Side-chain edits in a minibinder against a Nudix hydrolase domain-containing protein

The target is a Nudix hydrolase domain-containing protein from Oscillospiraceae.

Target sequence: MELVDLYDENRIPLGRTAERHAPKGPGEYRLVVHVCAFDSRGRLLIQRRTEEKRVWPGRWDVSVGGGVDAGETSRQAAEREFLEELGYPLDLGNLRQSVTVNFDGGFDDFFIIQKDLNLSSLVLQKEEVAEVRYVTEAEAEAMAADGSFIPYPEGFLRFLFAMRNTFGFPTK

Starting binder sequence: MSADDSGFFTATVYEEPSADGRSRILVIELRRGRQVVRIRAAKDSSSLAEAFEAALEMILNPDQPPRVEIRIGLDD

Backbone model:
Amino acid sequence: MELVDLYDENRIPLGRTAERHAPKGPGEYRLVVHVCAFDSRGRLLIQRRTEEKRVWPGRWDVSVGGGVDAGETSRQAAEREFLEELGYPLDLGNLRQSVTVNFDGGFDDFFIIQKDLNLSSLVLQKEEVAEVRYVTEAEAEAMAADGSFIPYPEGFLRFLFAMRNTFGFPTK
Amino acid sequence: MSADDSGFFTATVYEEPSADGRSRILVIELRRGRQVVRIRAAKDSSSLAEAFEAALEMILNPDQPPRVEIRIGLDD
């Protein structure tokens, strides 16, 4: 049984949990994370979701994404998802998310990092990730335009690429 | 102790109801130290693209005069 912590609309913990797949209740919000890993050439590591995914099967997304489990911070979840989906033991140190998107179901924290990964050495989670590659901003935008990328709002991917040079504030 | 605030932005992207409550608008809130700028945009495709471009312009040009709010595609 996978549990998630619940938050109110201001991201204050409600002090209770729900099952990960349970329907959203009124006034209940959850945390989601995404990691955007850029190489030293400014390319984004992207993943293609397997055809078995219920939401956006076969579509490209940023490097890693997933829900935050009960008892974890969003940073801890980002590290866990990176290890689970790509087989890479990412250490975010004191990095904070650079962008938070408030959506109907909760809060989506985007962690933006710079990492030159050897893609042939990654171990992809077969149930979740079909393939990975590095792409330039122009390539990502072309994929968004032709529908092969998850449909983020117009301009959002370009915004993420711009944010690659503005890492989150360290925690104290 | 914070790092040099001129080099670190954070962003919150959210929606709020329009003034008349009949539609929703996108808000991009940018923070750098004590500076806060809000970009409010209609949710049509061109206004959204313009909103993220405006956010990018502020990130890339940190010496620009401070703005408190930018409005795009709204009834102004």

All structures and changes in binding described here are computed predictions, with no measurement behind them.

The first variant, Phe9Ala/Ala11Gly, greatly reduces predicted binding relative to the starting design. Binder Ala11, in the first strand, originally makes backbone hydrogen bonds with target Ser98 and Thr100 and rests against Val99 and Phe159, while binder loop residue Phe9 grazes target Met163. The edited binder cannot be placed reliably on the target. Glycine removes a methyl group and may loosen the paired strand, but the two edits cannot be judged separately.

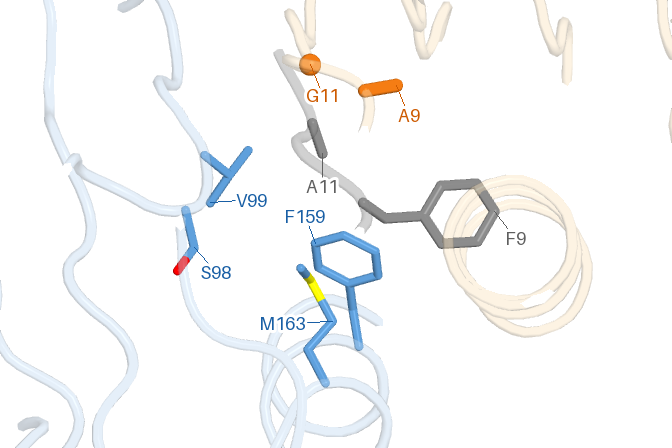
Ala11Gly and Phe9Ala beside target Ser98, Val99, Phe159 and Met163, with old side chains gray, new ones orange and target residues blue. Throughout, dashed lines are the polar contacts of just the one model drawn; only those that persist from model to model count as bonds in the text.

With Ser2Tyr/Gly33Ile, the modelled interaction gets much weaker. Neither binder loop position has a lasting contact with the target, so the contacts do not explain why the binding mode becomes uncertain. One possibility is that the loop at position 33 needs a backbone shape that glycine adopts more easily than isoleucine.

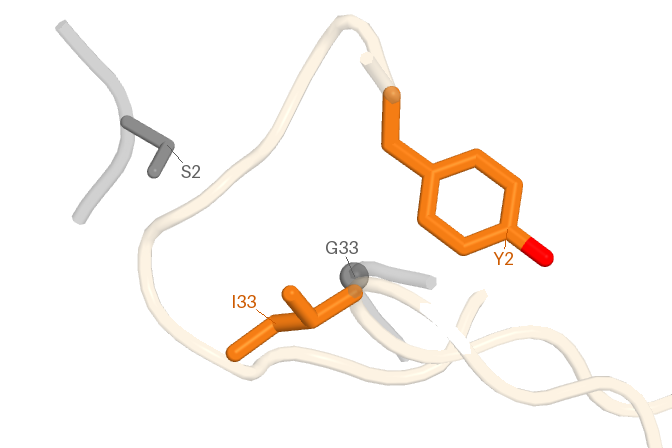
Ser2Tyr and Gly33Ile overlaid on the earlier design's pose, with no target residue near enough to draw.

Leu56Asp sharply reduces predicted binding. Leu56, on the binder's first helix, lies against Ala162 of a target helix, and the aspartate variant yields no dependable complex. A charged carboxylate probably pays heavily for shedding water beside this nonpolar side chain.

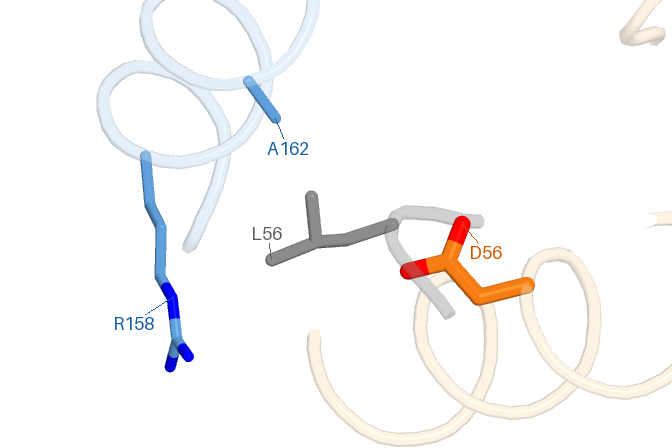
Leu56Asp overlaid on the earlier design's pose, near target Arg158 and Ala162.

Ala49Arg leaves predicted binding essentially unchanged. Binder Ala49, in the same helix, only brushes target Glu154, whereas arginine lies along it and forms a salt bridge. The attraction may be offset by the cost of desolvating the charges and ordering a long side chain. The starting design remains the best design so far.

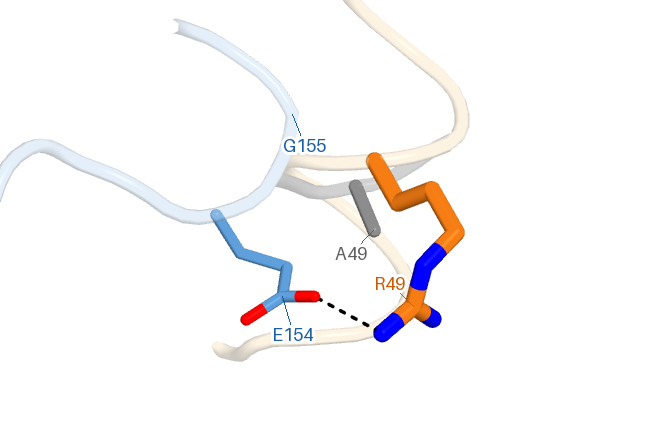
Ala49Arg with target Glu154 and Gly155.

For Phe9Trp/Phe52Tyr, the modelled interaction gets weaker. Binder position 9 trades its faint contact with target Met163 for packing against Phe167. In the binder helix, Tyr52 keeps the phenylalanine's contacts with target Gly155, Phe156 and Phe159. Elsewhere, binder Val13 loses its packing against target Val101, suggesting that the larger rings, singly or together, disturb the seating of the strand.

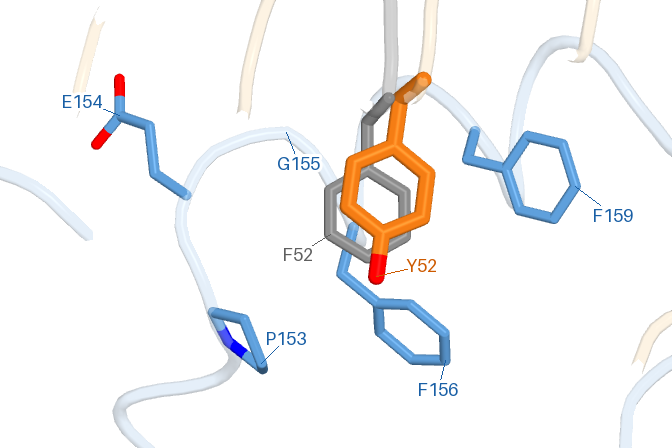
Phe52Tyr among target Pro153, Glu154, Gly155, Phe156 and Phe159.

Phe9Val, made alone, causes a large drop in predicted binding. The binder no longer has a well-defined position on the target, which is more than the light contact between Phe9 and target Met163 can explain. In the starting design, at least, this loop position is sensitive, so the first variant's loss cannot simply be assigned to Ala11Gly.

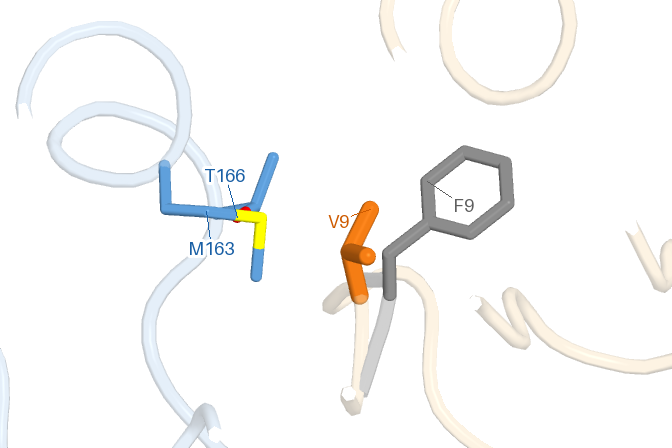
Phe9Val superimposed on the earlier design's pose, with target Met163 and Thr166.

The variant Phe8Ile/Ala11Leu/Tyr14Glu/Leu48Ile has a much weaker modelled interaction. Beforehand, binder Phe8 sits against target Phe167 and Phe169, binder Tyr14 against target Asn102, and binder Leu48 at the edge of target Pro153 and Glu154. Afterward no reliable arrangement emerges. Leucine may be too bulky for the space binder Ala11 occupies beside target Val99 and Phe159, although any of the four edits could contribute.

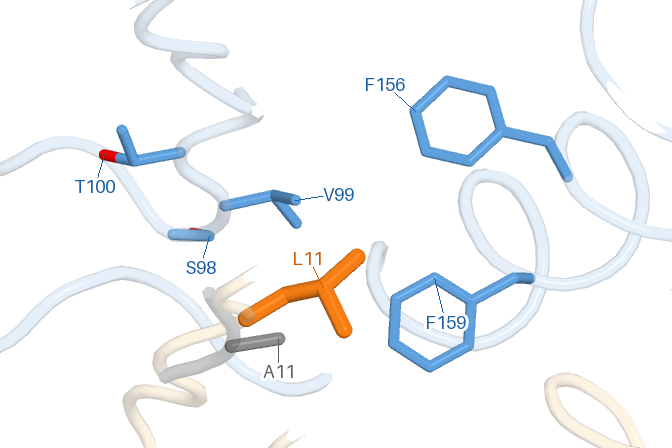
Ala11Leu overlaid on the earlier design's pose, with target Ser98, Val99, Thr100, Phe156 and Phe159.

Phe8Pro/Thr12Asp/Tyr14Arg/Ser45Ala also reduces predicted binding greatly, leaving the complex ill defined. Binder Thr12 originally skims target Thr100 and Asn102, and binder Ser45, in the helix, skims target Glu154. The variant removes the packed rings at binder positions 8 and 14 and puts aspartate, a poor strand former, in the middle of the pairing strand. That could undermine the pairing, but no single cause is isolated.

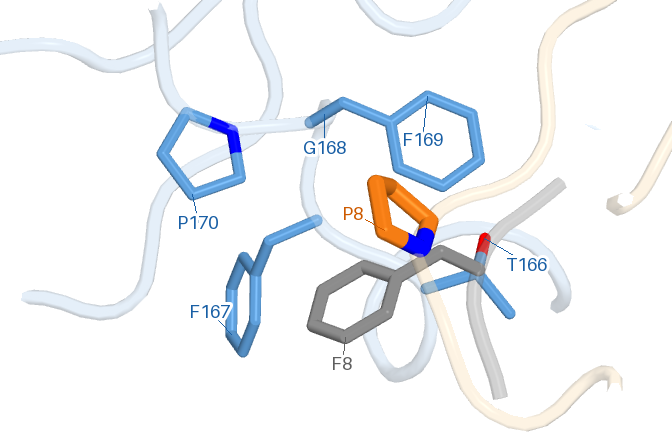
Phe8Pro superimposed on the earlier design's pose, beside target Thr166, Phe167, Gly168, Phe169 and Pro170.

After Phe8Tyr, predicted binding is about the same. The binder ring gives up its packing against target Phe167 and Phe169 and keeps only a glancing contact with Thr166. Those aromatic contacts therefore seem to contribute little, and the edit is not kept.

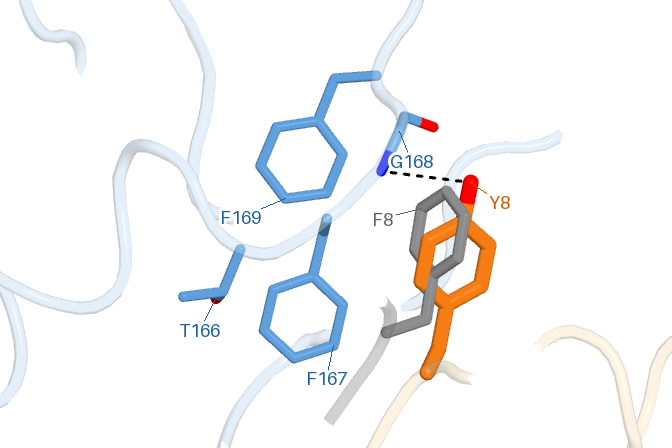
Phe8Tyr with target Thr166, Phe167, Gly168 and Phe169.

Ala55His makes the modelled interaction far weaker. The methyl group of Ala55, on the binder helix, sits directly against target Phe159, and with histidine there is no trustworthy fit. A larger, polar ring probably has no room at such a close approach. The best design so far is still the starting one.

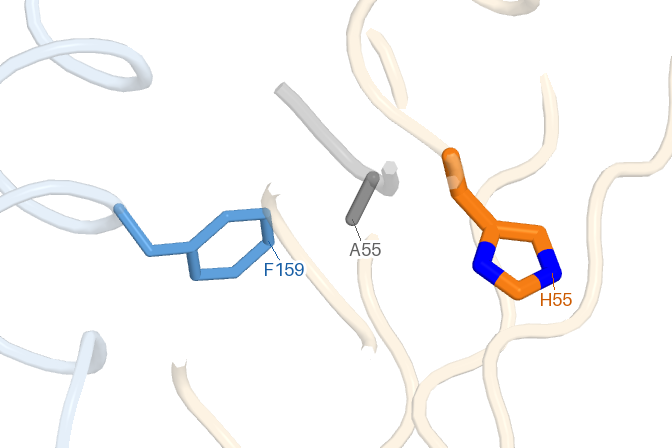
Ala55His overlaid on the earlier design's pose, next to target Phe159.

Leu56Ala improves predicted binding greatly. Where leucine meets target Ala162, the new alanine meets target Arg158, and binder Ile59 and Leu60 both gain packing against Ala162. The likely reading is that leucine holds the two helices slightly apart, and a small, uncharged, helix-favoring residue lets them settle together. Aspartate is also smaller than leucine, but brings a charge and suits a helix less well. This variant becomes the best design so far.

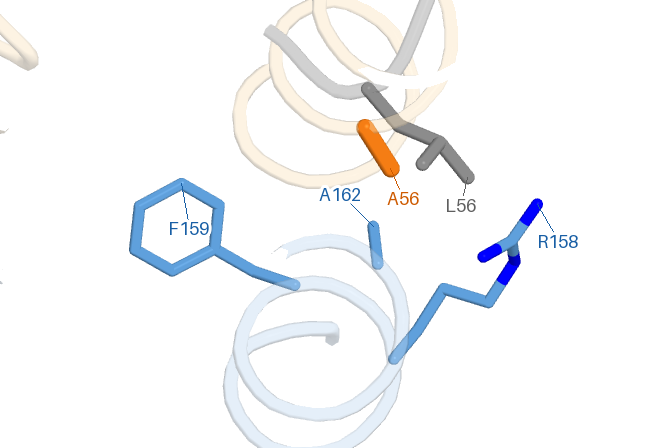
Leu56Ala with target Arg158, Phe159 and Ala162.

Added to that design, Phe9Ser/Tyr14Leu/Leu48Lys/Leu60Gln reduces predicted binding. Binder Leu14 preserves the contact with target Asn102, and positions 9 and 48 stay marginal. However, binder Gln60 only grazes target Ala162, where leucine packs, and binder Phe8 loses its packing against target Phe167. Thinner nonpolar contact plausibly accounts for the decline, and the edits are dropped.

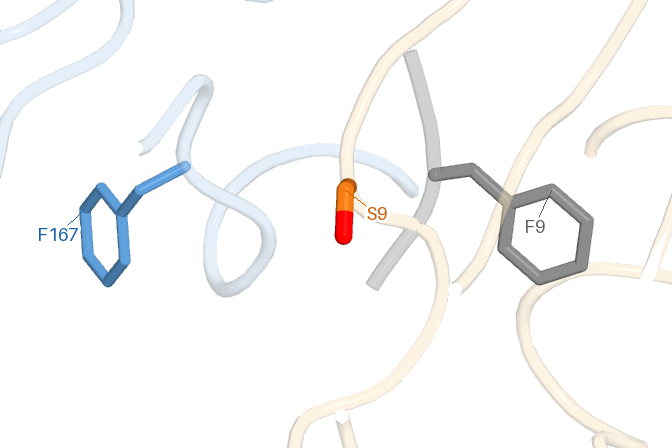
Phe9Ser near target Phe167.

With Phe8Gln/Phe9Thr/Thr10Ser/Leu60Asp, the modelled interaction is about as strong as in the Leu56Ala design. Binder position 8 shifts from target Phe167 to Phe169, position 9 keeps only light contacts, and position 10 loosens against target Ser98. Binder Asp60 exchanges packing on target Ala162 for a salt bridge with Arg158, which may compensate. Threonine is shaped like valine yet is tolerated here at position 9, so that position's needs appear to depend on the surrounding sequence. None of these edits is carried forward.

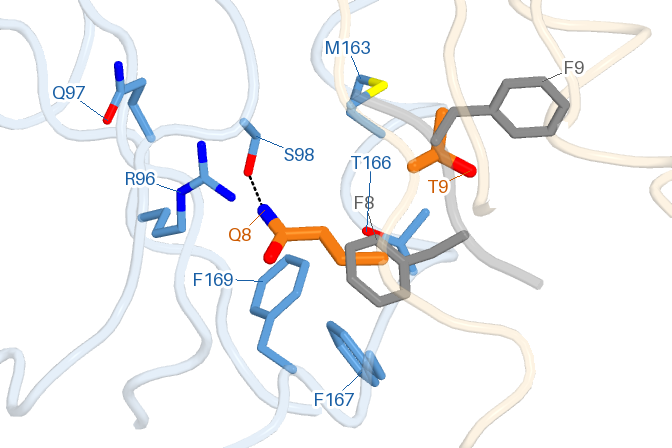
Phe8Gln and Phe9Thr with target residues including Ser98, Met163, Thr166, Phe167 and Phe169.

Phe8Pro on its own leaves predicted binding effectively unchanged. Proline maintains the binder loop's contact with target Phe167 and adds one with Thr166, so an aromatic ring seems unnecessary here. The Leu56Ala design remains the best design so far.

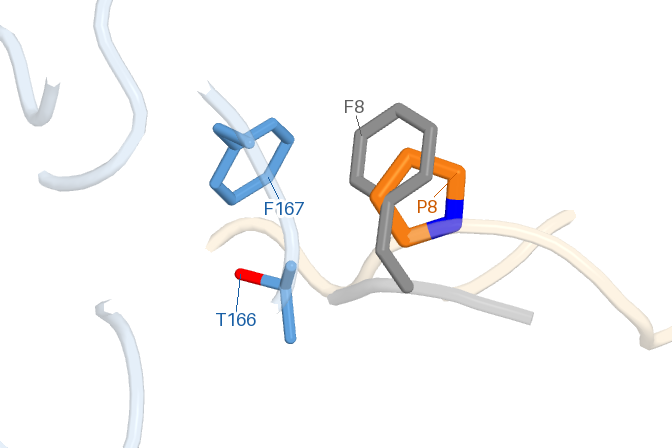
Phe8Pro beside target Thr166 and Phe167.

Val13Ile/Ala49Arg makes the modelled interaction stronger. Binder Ile13 retains valine's backbone hydrogen bonds with target Thr100 and Asn102 and its packing against Val101, and also reaches Phe159. Binder Arg49 lies against target Glu154, as alanine does in the Leu56Ala design. Meanwhile, binder Leu30 loses its packing against target Phe159, and binder Glu53 its salt bridge with target Arg158. Isoleucine suits a strand and adds nonpolar surface, and Ala49Arg alone is neutral in the starting design, so Val13Ile is the likelier contributor, though it is not tested alone. Both edits enter the best design so far.

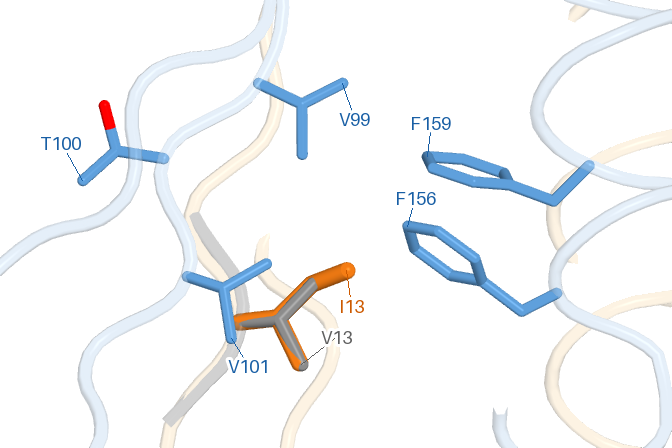
Val13Ile among target Val99, Thr100, Val101, Phe156 and Phe159.

Ala3Leu/Thr12Glu/Leu26Phe/Arg49Ala brings no appreciable change in predicted binding. Binder position 3 still lacks a stable contact, position 12 remains peripheral, and Ala49 rests on target Glu154 as arginine does. Phe26, in the binder's second strand, newly reaches target Phe103, as does binder Glu15. Binder Glu53 regains its salt bridge with target Arg158, while binder Tyr14 loses its packing against target Asn102. The gains and losses may cancel, and the edits are not retained.

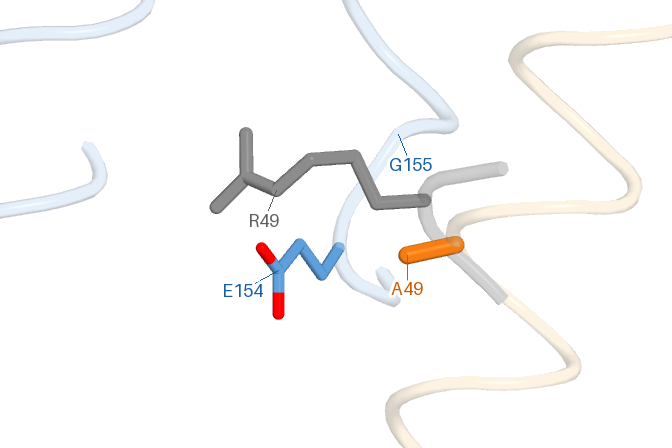
Arg49Ala with target Glu154 and Gly155.

With Phe8Pro/Phe9Trp/Leu48Ile/Phe52Tyr, predicted binding is improved. Binder position 8 moves from target Phe167 to Thr166, and Trp9 settles against target Met163, which phenylalanine only brushes. Binder Ile48 stays at the fringe of target Pro153 and Glu154, and Tyr52 keeps the contacts with target Gly155, Phe156 and Phe159. Phe9Trp/Phe52Tyr is unfavorable in the starting design, where the tryptophan meets target Phe167 instead. The neighboring proline or the edits already carried may help its broad ring find the methionine, but the credit cannot be divided. All four edits are kept.

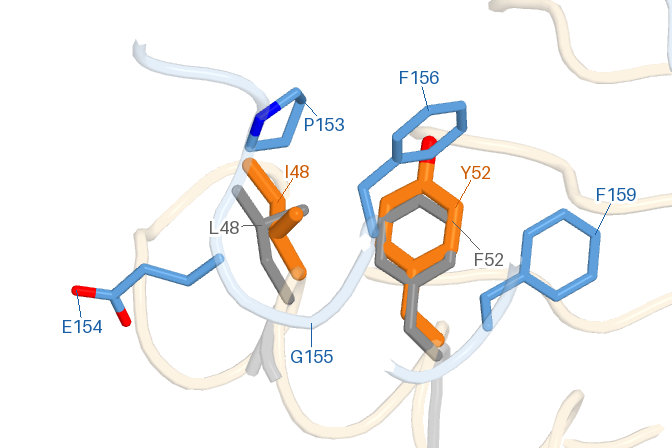
Phe52Tyr and Leu48Ile with target Pro153, Glu154, Gly155, Phe156 and Phe159.

The best design overall carries Phe8Pro/Phe9Trp/Val13Ile/Leu48Ile/Ala49Arg/Phe52Tyr/Leu56Ala. Its predicted binding is greatly improved over the start, and its interface is modelled with confidence.

Final binder sequence: MSADDSGPWTATIYEEPSADGRSRILVIELRRGRQVVRIRAAKDSSSIREAYEAAAEMILNPDQPPRVEIRIGLDD

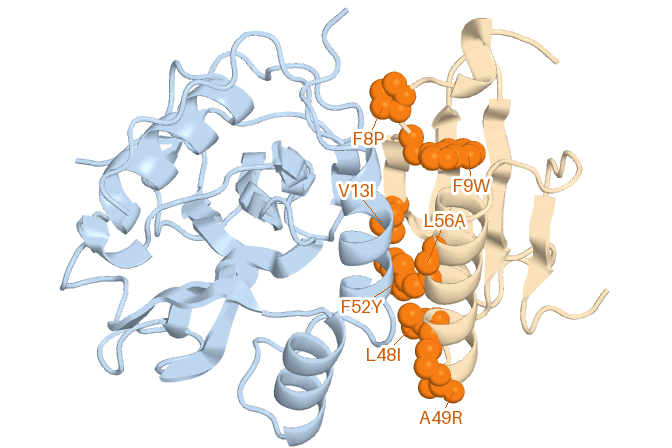
The whole final complex, with the target pale blue, the binder pale orange and side chains that differ from the start as orange spheres.

Against this target, the predictions favor a binder that pairs a strand with target Ser98 to Asn102 and lays a helix along the surface around target Phe159. Binder positions 11 and 13 supply the backbone hydrogen bonds, with a small alanine at 11 and a branched nonpolar residue, apparently best as isoleucine, at 13. On the binder helix, they favor an aromatic ring at 52 against target Gly155, Phe156 and Phe159, and alanines at 55 and 56. These small residues appear to let binder Ile59 cover target Phe159, Ala162 and Met163, with Leu60 alongside.

The edges look more permissive. Binder position 8 accepts varied side chains, tryptophan at 9 is favored only in combination, and added salt bridges to target Glu154 or Arg158 bring no clear predicted gain. The predictions argue against bulk at binder positions 55 and 56, aspartate at 56, and shrinking Phe9 without other changes. Less certainly, because the evidence comes from combined edits, they also disfavor glycine or leucine at 11 and aspartate at 12 in the pairing strand.